Variants of a minibinder against an actinomycete acyl carrier protein

The target is an acyl carrier protein from Actinomycetes, one of a family of small proteins that carry growing acyl chains between enzymes. The site is a largely helical surface, with adjoining loops, where acidic side chains lie among hydrophobic ones.

Target sequence: MTTTTVLDELRSMLVQVLDQYGLDDVEITRETSFHDDLGLESIDLVTLGSLLVEHYGEHVNLAAFLAELDIDRVIALTVGDLVDFVIARVA

Starting sequence of the 89-residue minibinder: SPVLERQILEVYYEIFKTIVRIQETGKGERELQRIIDEVREHKRRTVKAALAAGRGPQAGSFTDAELREILRVLRQYLAQLEALLRAAQ

Folding the sequences together gives this model.
């Protein structure tokens, strides 16, 4: 799996999450923050976690990863952090 | 208000952690999914109302009165999840 491929797949999943809120044409890069840029809360990361399992398998457990972080790290998460998390689990 | 915005972050995070703990029990999955769907729907309505008023989806776009009401509702969902966790243990 390449970094570019994972980013594209995550962008597609994030479009699905954002679409439920009526948010379209949102720019998504590695530097995009889930909370500050996209307005996502941790409940949305539950949804994203389900999409990750569906696409990559149960060994990609976002919920377990996030549960070990303090809240300040969770609110600072970027798309790039998620790309790196996925690559580490599927490699 | 930064204080209210922080409190909303904290309650969402507690909701998240409680969901994870319930999932780890393997019990109450239908009730858990119902509560998750309700929290998600509550956020959807809140964000869509802000967008219809020409505001952004972020917590900083809401008035303090709006933030307090969101916080009240989220605390009710957290209480439901905590009760479900107790029943599942």
């Amino acid at each position: 799996m390449t970094t570019t491929t994972v980013l594209d797949e995550l962008r597609s999943m994030l479009v699905q999450v954002l679409d439920q809120y009526g948010l379209d044409d949102v720019e998504i890069t590695r530097e995009t923050s889930f909370h500050d840029d996209l307005g996502l809360e941790s409940i949305d990361l539950v949804t994203l976690g389900s999409l990750l399992v569906e696409h990559y398998g149960e060994h990609v457990n976002l919920a377990a990863f996030l549960a070990e972080l303090d809240i300040d790290r969770v609110i600072a998460l970027t798309v790039g952090d998620l790309v790196d998390f996925v690559i580490a689990r599927v490699a | 208000s930064p204080v209210l915005e922080r409190q909303i972050l904290e309650v969402y995070y507690e909701i998240f952690k409680t969901i994870v703990r319930i999932q780890e029990t393997g019990k109450g999955e239908r009730e858990l999914q119902r509560i998750i769907d309700e929290v998600r729907e509550h956020k959807r309505r809140t964000v869509k109302a802000a967008l219809a008023a020409g505001r952004g989806p972020q917590a900083g776009s809401f008035t303090d009165a709006e933030l307090r009401e969101i916080l009240r509702v989220l605390r009710q969902y957290l209480a439901q999840l905590e009760a479900l966790l107790r029943a599942a243990q």

In the starting design, binder helix 1 lies against target His35, the stretch from Glu41 to Val46 and the stretch from Ala63 to Ile75. Binder helix 2 meets target Gln20, Tyr21 and Leu23 and the region around Asp44. All structures and effects on binding described here are computed predictions, not measurements. Each trial modifies the running best, initially the starting design, and is compared with it.

Trial 1 combines V47L and K48N in helix 2, and the variant is expected to be a weaker binder. Both original residues rest against target Tyr21. Leu47 keeps that contact and reaches target Leu23, whereas Asn48 only grazes the tyrosine. Binder Leu51 and Pro57 lose their contacts with Leu23, so the larger residue at 47 may displace its neighbours, although neither mutation is tested alone.

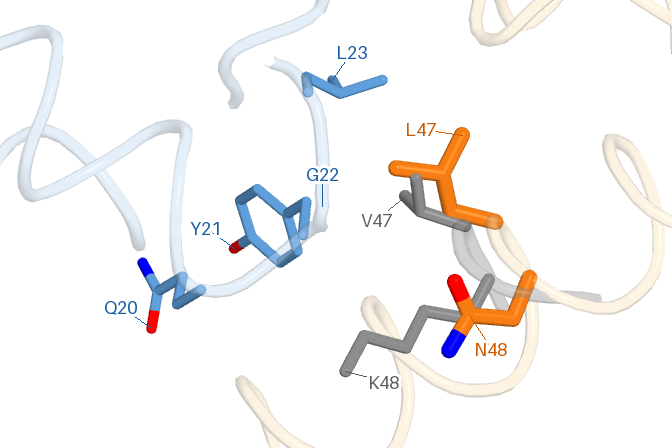
V47L and K48N near target Gln20, Tyr21 and Leu23, with old side chains in gray, new ones in orange and target residues in blue. In every panel, a dashed line is a polar contact in that particular model; some don't hold up in repeat predictions, and the text doesn't count them.

Trial 2 places R44P in helix 2, giving what is expected to be a far weaker binder. Arg44 hydrogen-bonds to the side chain and backbone of target Gln20 and lies against Tyr21. Proline retains only the Tyr21 contact, and binder Lys43 and Val47 also lose packing. Because proline lacks a backbone amide hydrogen, it probably disturbs the helix as well as removing those bonds.

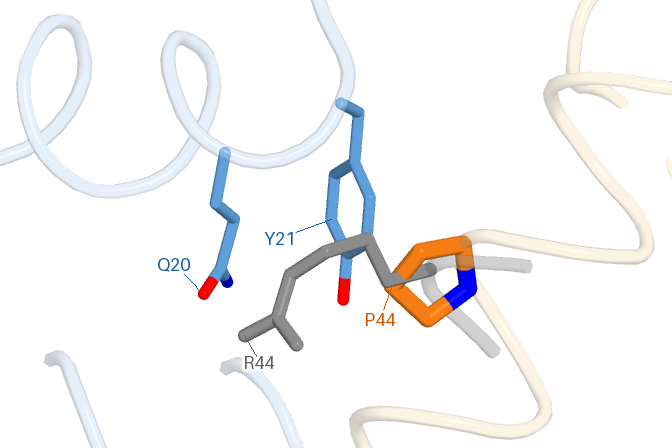
R44P beside target Gln20 and Tyr21.

In trial 3, Y12R in helix 1 yields a design expected to be a weaker binder. Tyr12 lies against target Glu41 and Ile43, and its backbone hydrogen-bonds to Ser42. Arginine forms a salt bridge with Glu41 but gives up the Ser42 and Ile43 contacts. Complementary charge apparently does not compensate for a poorer fit along this stretch.

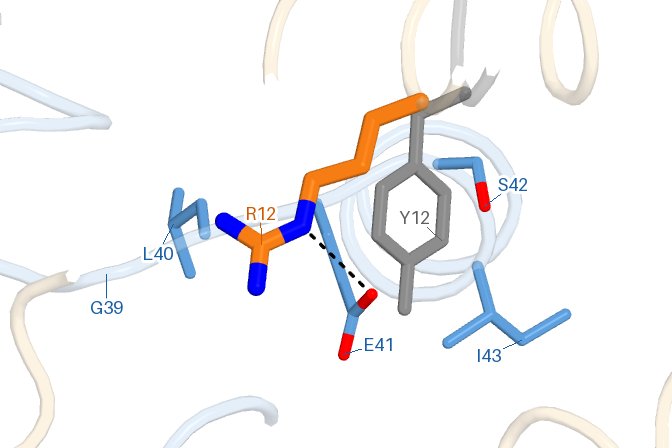
Y12R with target Glu41, Ser42 and Ile43.

Trial 4 tests R6M, near the start of helix 1, and predicted binding is about the same. The salt bridge from Arg6 to target Asp72 gives way to a nonpolar contact between methionine and target Ile75. Either the bridge contributes little or the new contact offsets its loss. The mutation is not kept.

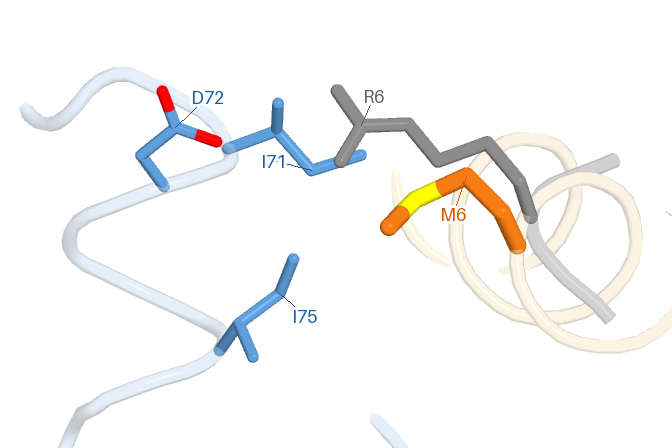
R6M near target Ile71, Asp72 and Ile75.

Trial 5 pairs F16W in helix 1 with K43Y in helix 2, and the result is expected to be a far weaker binder. Phe16 sits among target Ser42, Val46, Ala63 and Leu66, while Lys43 forms a salt bridge with target Asp44 and hydrogen-bonds to the Gly39 backbone. The variant cannot be placed reliably on the target, so its contacts are unknown. Crowding at 16 and loss of charge at 43 are both plausible causes.

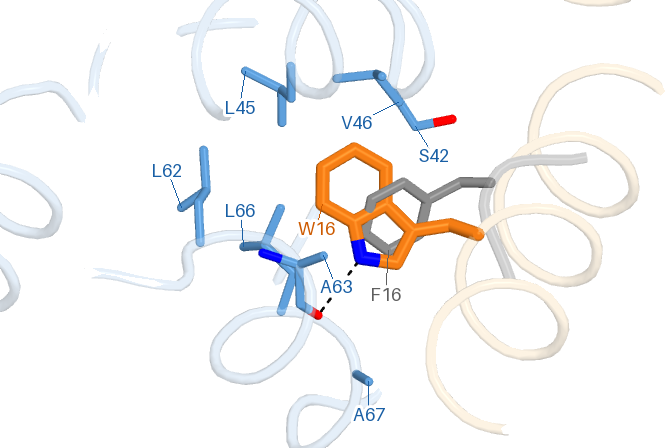
F16W with target Ser42, Val46, Ala63 and Leu66.

With K48A in helix 2, trial 6 is expected to bind about as well as the running best. Lys48 touches target Tyr21, whereas alanine makes no persistent contact. The lysine's packing therefore appears dispensable, but its removal offers no advantage and is not carried forward.

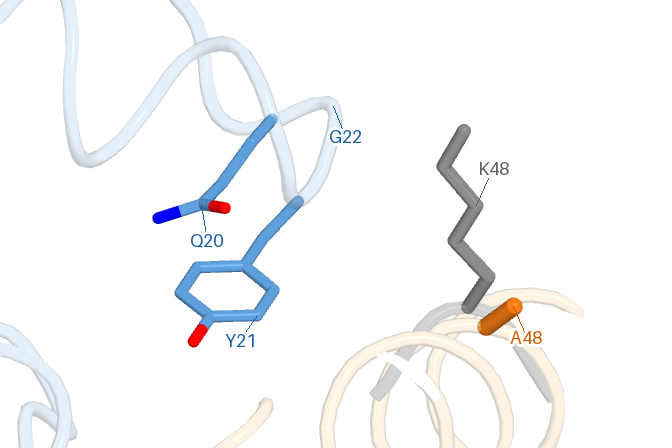
K48A beside target Gln20, Tyr21 and Gly22.

Trial 7 introduces R6K in helix 1 and L51W in helix 2, and this variant is expected to be a weaker binder. Lys6 does not maintain the arginine's salt bridge with target Asp72. Trp51 touches target Leu23, as leucine does, while binder Lys48 loses contact with target Tyr21. The cost could come from the unreplaced salt bridge, the bulky indole or both.

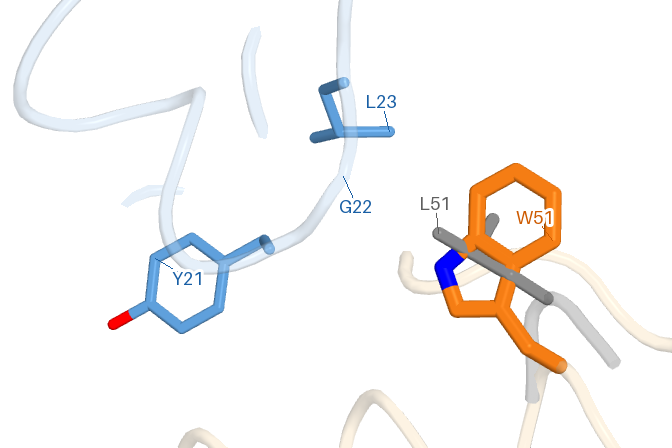
L51W near target Tyr21, Gly22 and Leu23.

Trial 8 makes Q58N in the loop after helix 2, with essentially no change in predicted binding. Gln58 only brushes target His35, Asp36, Asp37 and Gly39, whereas the shorter asparagine hydrogen-bonds to the Asp36 backbone. Such a bond may gain little over hydrogen bonding to water, and glutamine is retained.

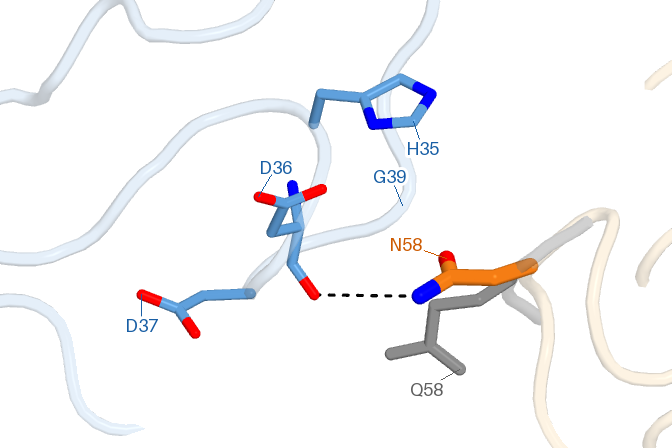
Q58N with target His35, Asp36, Asp37 and Gly39.

In trial 9, L51I in helix 2 is expected to make neither a stronger nor a weaker binder. Both isomers rest against target Leu23, which suggests that this contact tolerates either branching pattern. A new hydrogen bond from binder Lys43 to target Tyr21 brings no evident benefit. The starting design remains the running best.

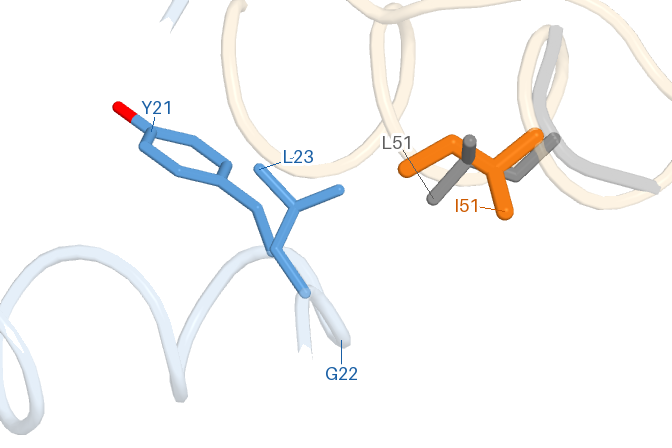
L51I beside target Tyr21, Gly22 and Leu23.

Trial 10 tests Y12H in helix 1, and the variant is expected to be a stronger binder. Histidine gives up the tyrosine's contact with target Ile43 but lies against Glu41 and Ser42 and hydrogen-bonds to both, including the serine backbone. Nearby, binder Ile15 gains contact with target Ser42, and binder Phe16 with target Leu45. Those shifts also accompany Y12R, so the benefit more likely comes from the compact imidazole and its hydrogen bonds. Y12H is carried forward.

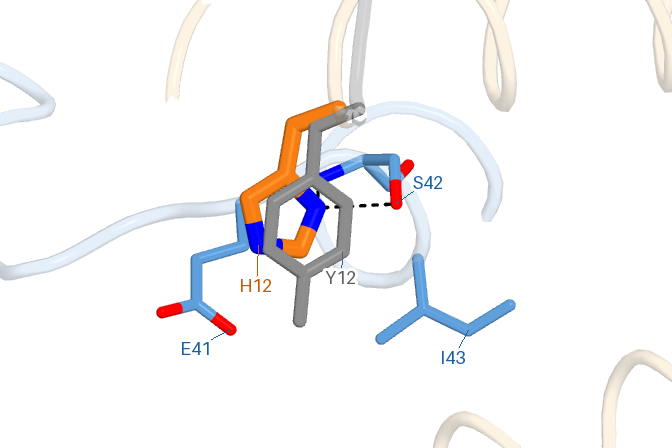
Y12H with target Glu41, Ser42 and Ile43.

Trial 11 adds F16L in helix 1 and A59L in the loop, producing what is expected to be a stronger binder. Leu16 keeps the phenylalanine's contacts with target Ala63 and Leu66 but not those with Ser42, Leu45 and Val46. Leu59 reaches target His35, where alanine has no lasting contact. Binder Tyr13 also exchanges a hydrogen bond to the backbone of target Leu66 for one to that of Leu69. An easier fit at 16, added packing at 59 or both could be responsible, and both mutations enter the running best.

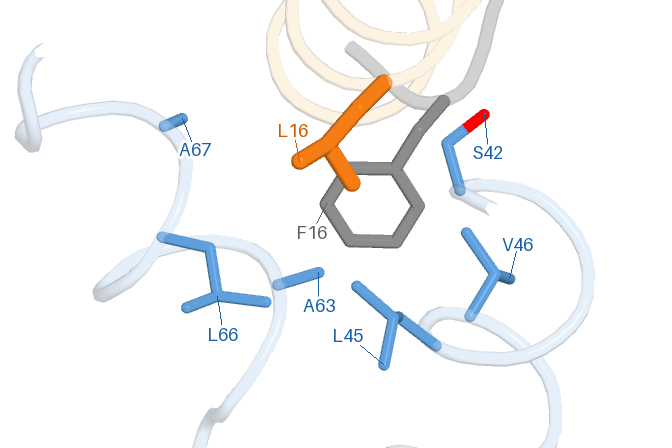
F16L among target Ser42, Leu45, Val46, Ala63 and Leu66.

In trial 12, R40V in helix 2 gives a design expected to be a stronger binder. Arg40 touches target Gln20 and hydrogen-bonds to Thr47. Valine instead settles against target Tyr21, and binder His12 gains contact with target Ile43 while losing a backbone hydrogen bond to Ser42. A small hydrophobic group beside the aromatic ring may be worth more than a polar bond from a long, flexible side chain. R40V is kept.

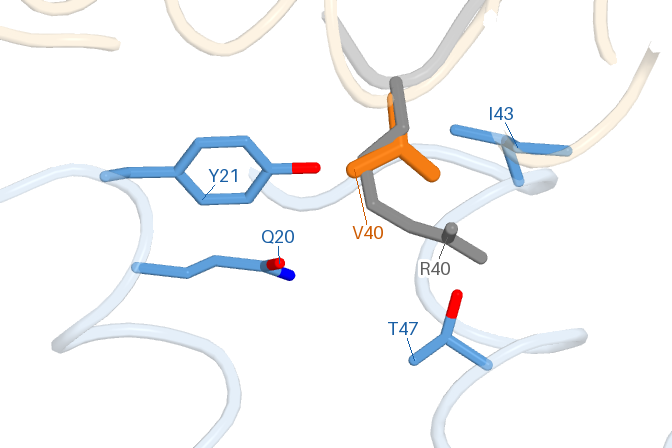
R40V near target Gln20, Tyr21, Ile43 and Thr47.

Trial 13 makes K43R in helix 2, and the result is expected to be a weaker binder. Arginine preserves the salt bridge with target Asp44 and the bond to the Gly39 backbone, and it adds a hydrogen bond to Tyr21 and packing against Glu41 and Ile43. However, binder Ile36 parts from target Ile43, and binder Val40 from target Tyr21. The larger guanidinium group may make its contacts at the expense of neighbouring hydrophobic packing.

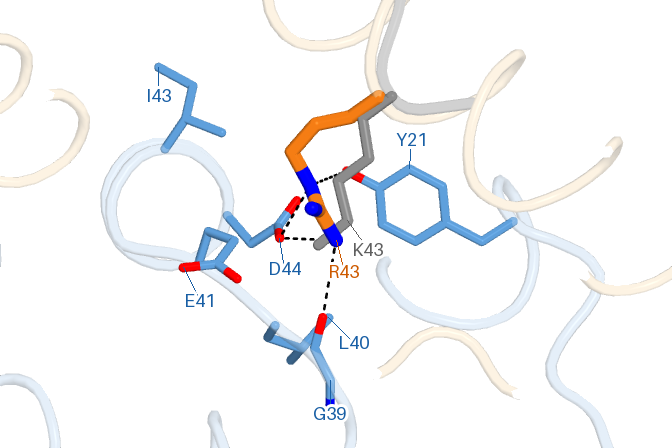
K43R with target Tyr21, Gly39, Glu41, Ile43 and Asp44.

With V20W in helix 1, the design in trial 14 is expected to be a far weaker binder. In the running best, Val20 fits against target Ala63, Ala64 and Ala67. Tryptophan touches only Ala63, and binder Leu16 and Lys17 lose their contacts with target Ala63 and Ala67, respectively. This alanine patch probably requires a close approach that the indole obstructs.

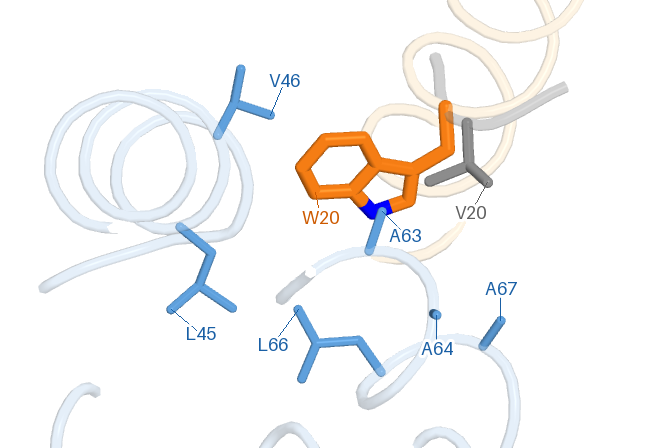
V20W beside target Ala63, Ala64 and Ala67.

Trial 15 introduces Y13H in helix 1 and leaves predicted binding about unchanged. Histidine preserves the tyrosine's hydrogen bond to the backbone of target Leu69 and its contact with Ile71, but no longer reaches Asp70 or Val74. The preserved interactions may be the ones that matter most. Tyr13 stays in the running best.

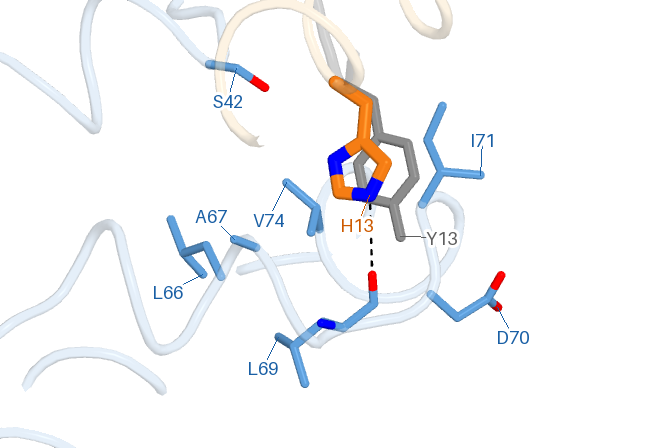
Y13H near target Leu69, Asp70, Ile71 and Val74.

In trial 16, K43Q in helix 2 is expected to make a weaker binder. Glutamine replaces the salt bridge to target Asp44 with a hydrogen bond and loses the bond to the Gly39 backbone. It touches target Ile43, but binder His12 and Ile36 cease to, and binder Ile19 parts from target Val46. Taken with K43R, this suggests that both the charge and the slim shape of lysine matter.

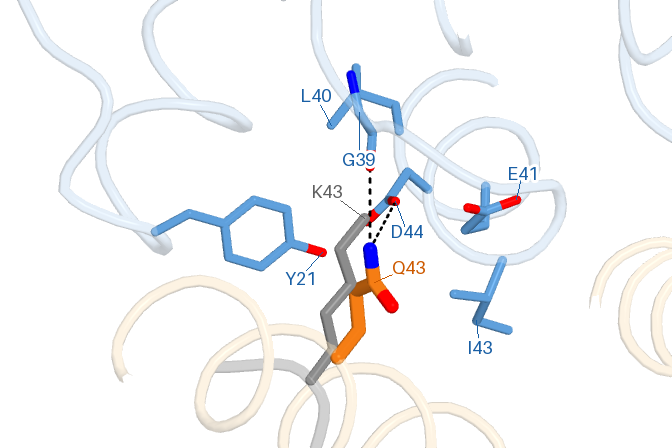
K43Q with target Tyr21, Gly39, Ile43 and Asp44.

Trial 17 tests V20M in helix 1, and the variant is expected to be a weaker binder. Methionine keeps the valine's contacts with target Ala63 and Ala67 but not Ala64, and binder Lys17 loses its contact with Ala67. The penalty is smaller than with tryptophan, consistent with a flexible chain that is easier to accommodate but still too long.

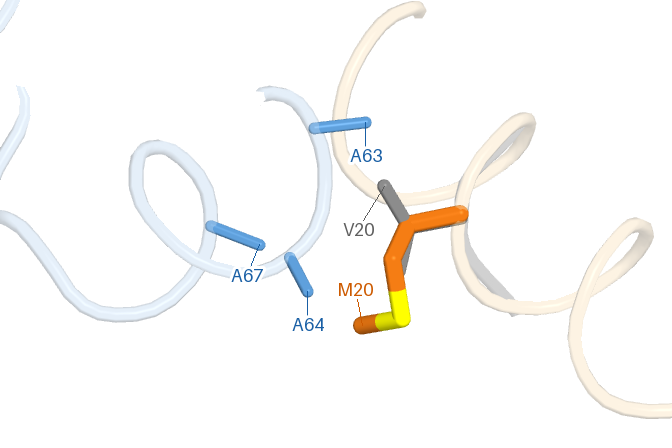
V20M against target Ala63, Ala64 and Ala67.

Trial 18 places K48I in helix 2, and the design is expected to bind about equally well. Lysine lies against target Tyr21, whereas isoleucine only skims Gln20 and Tyr21. As with K48A, the position appears to contribute little, and the mutation is not adopted.

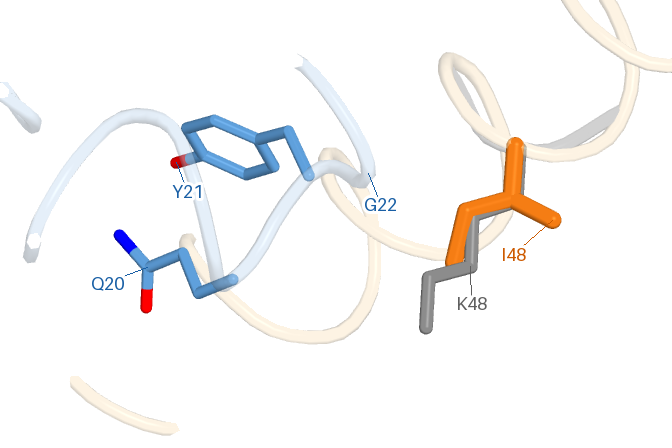
K48I near target Gln20, Tyr21 and Gly22.

The best design overall is that of trial 12, which carries Y12H, F16L, R40V and A59L. It is expected to be a far stronger binder than the starting design, and its interface is predicted with confidence.

Final sequence: SPVLERQILEVHYEILKTIVRIQETGKGERELQRIIDEVVEHKRRTVKAALAAGRGPQLGSFTDAELREILRVLRQYLAQLEALLRAAQ

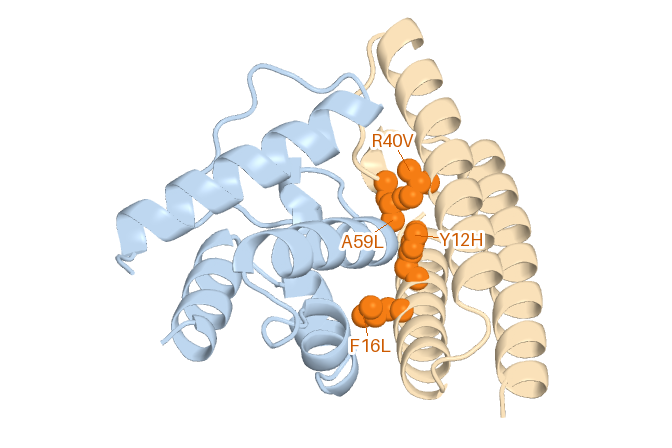
The final complex, with the target in pale blue, the binder in pale orange and the side chains that differ from the start as orange spheres.

On binder helix 1, the predictions favor compact side chains. Position 12 prefers histidine to tyrosine or arginine against target Glu41, Ser42 and Ile43. Position 20 prefers valine to methionine and especially to tryptophan on the patch formed by target Ala63, Ala64 and Ala67. Position 13 accepts tyrosine or histidine, rings that can hydrogen-bond to the backbone of target Leu69 while touching Ile71. Leucine at 16, against target Ala63 and Leu66, is supported only together with leucine at 59, whose contact with target His35 does not persist in the final model.

On binder helix 2, the predictions favor valine at 40 against target Tyr21, lysine at 43 to pair with target Asp44 and the Gly39 backbone, and arginine at 44 along target Gln20, although that arginine is compared only with proline. Binder positions 6, 48, 51 and 58 tolerate the single mutations tried, but the pairs V47L with K48N and R6K with L51W are disfavored. The main changes to avoid are proline within helix 2, extra bulk against the alanine patch and replacement of Lys43. Although the site is acidic, an added salt bridge or hydrogen bond does not reliably improve predicted binding, particularly when nearby hydrophobic packing is lost.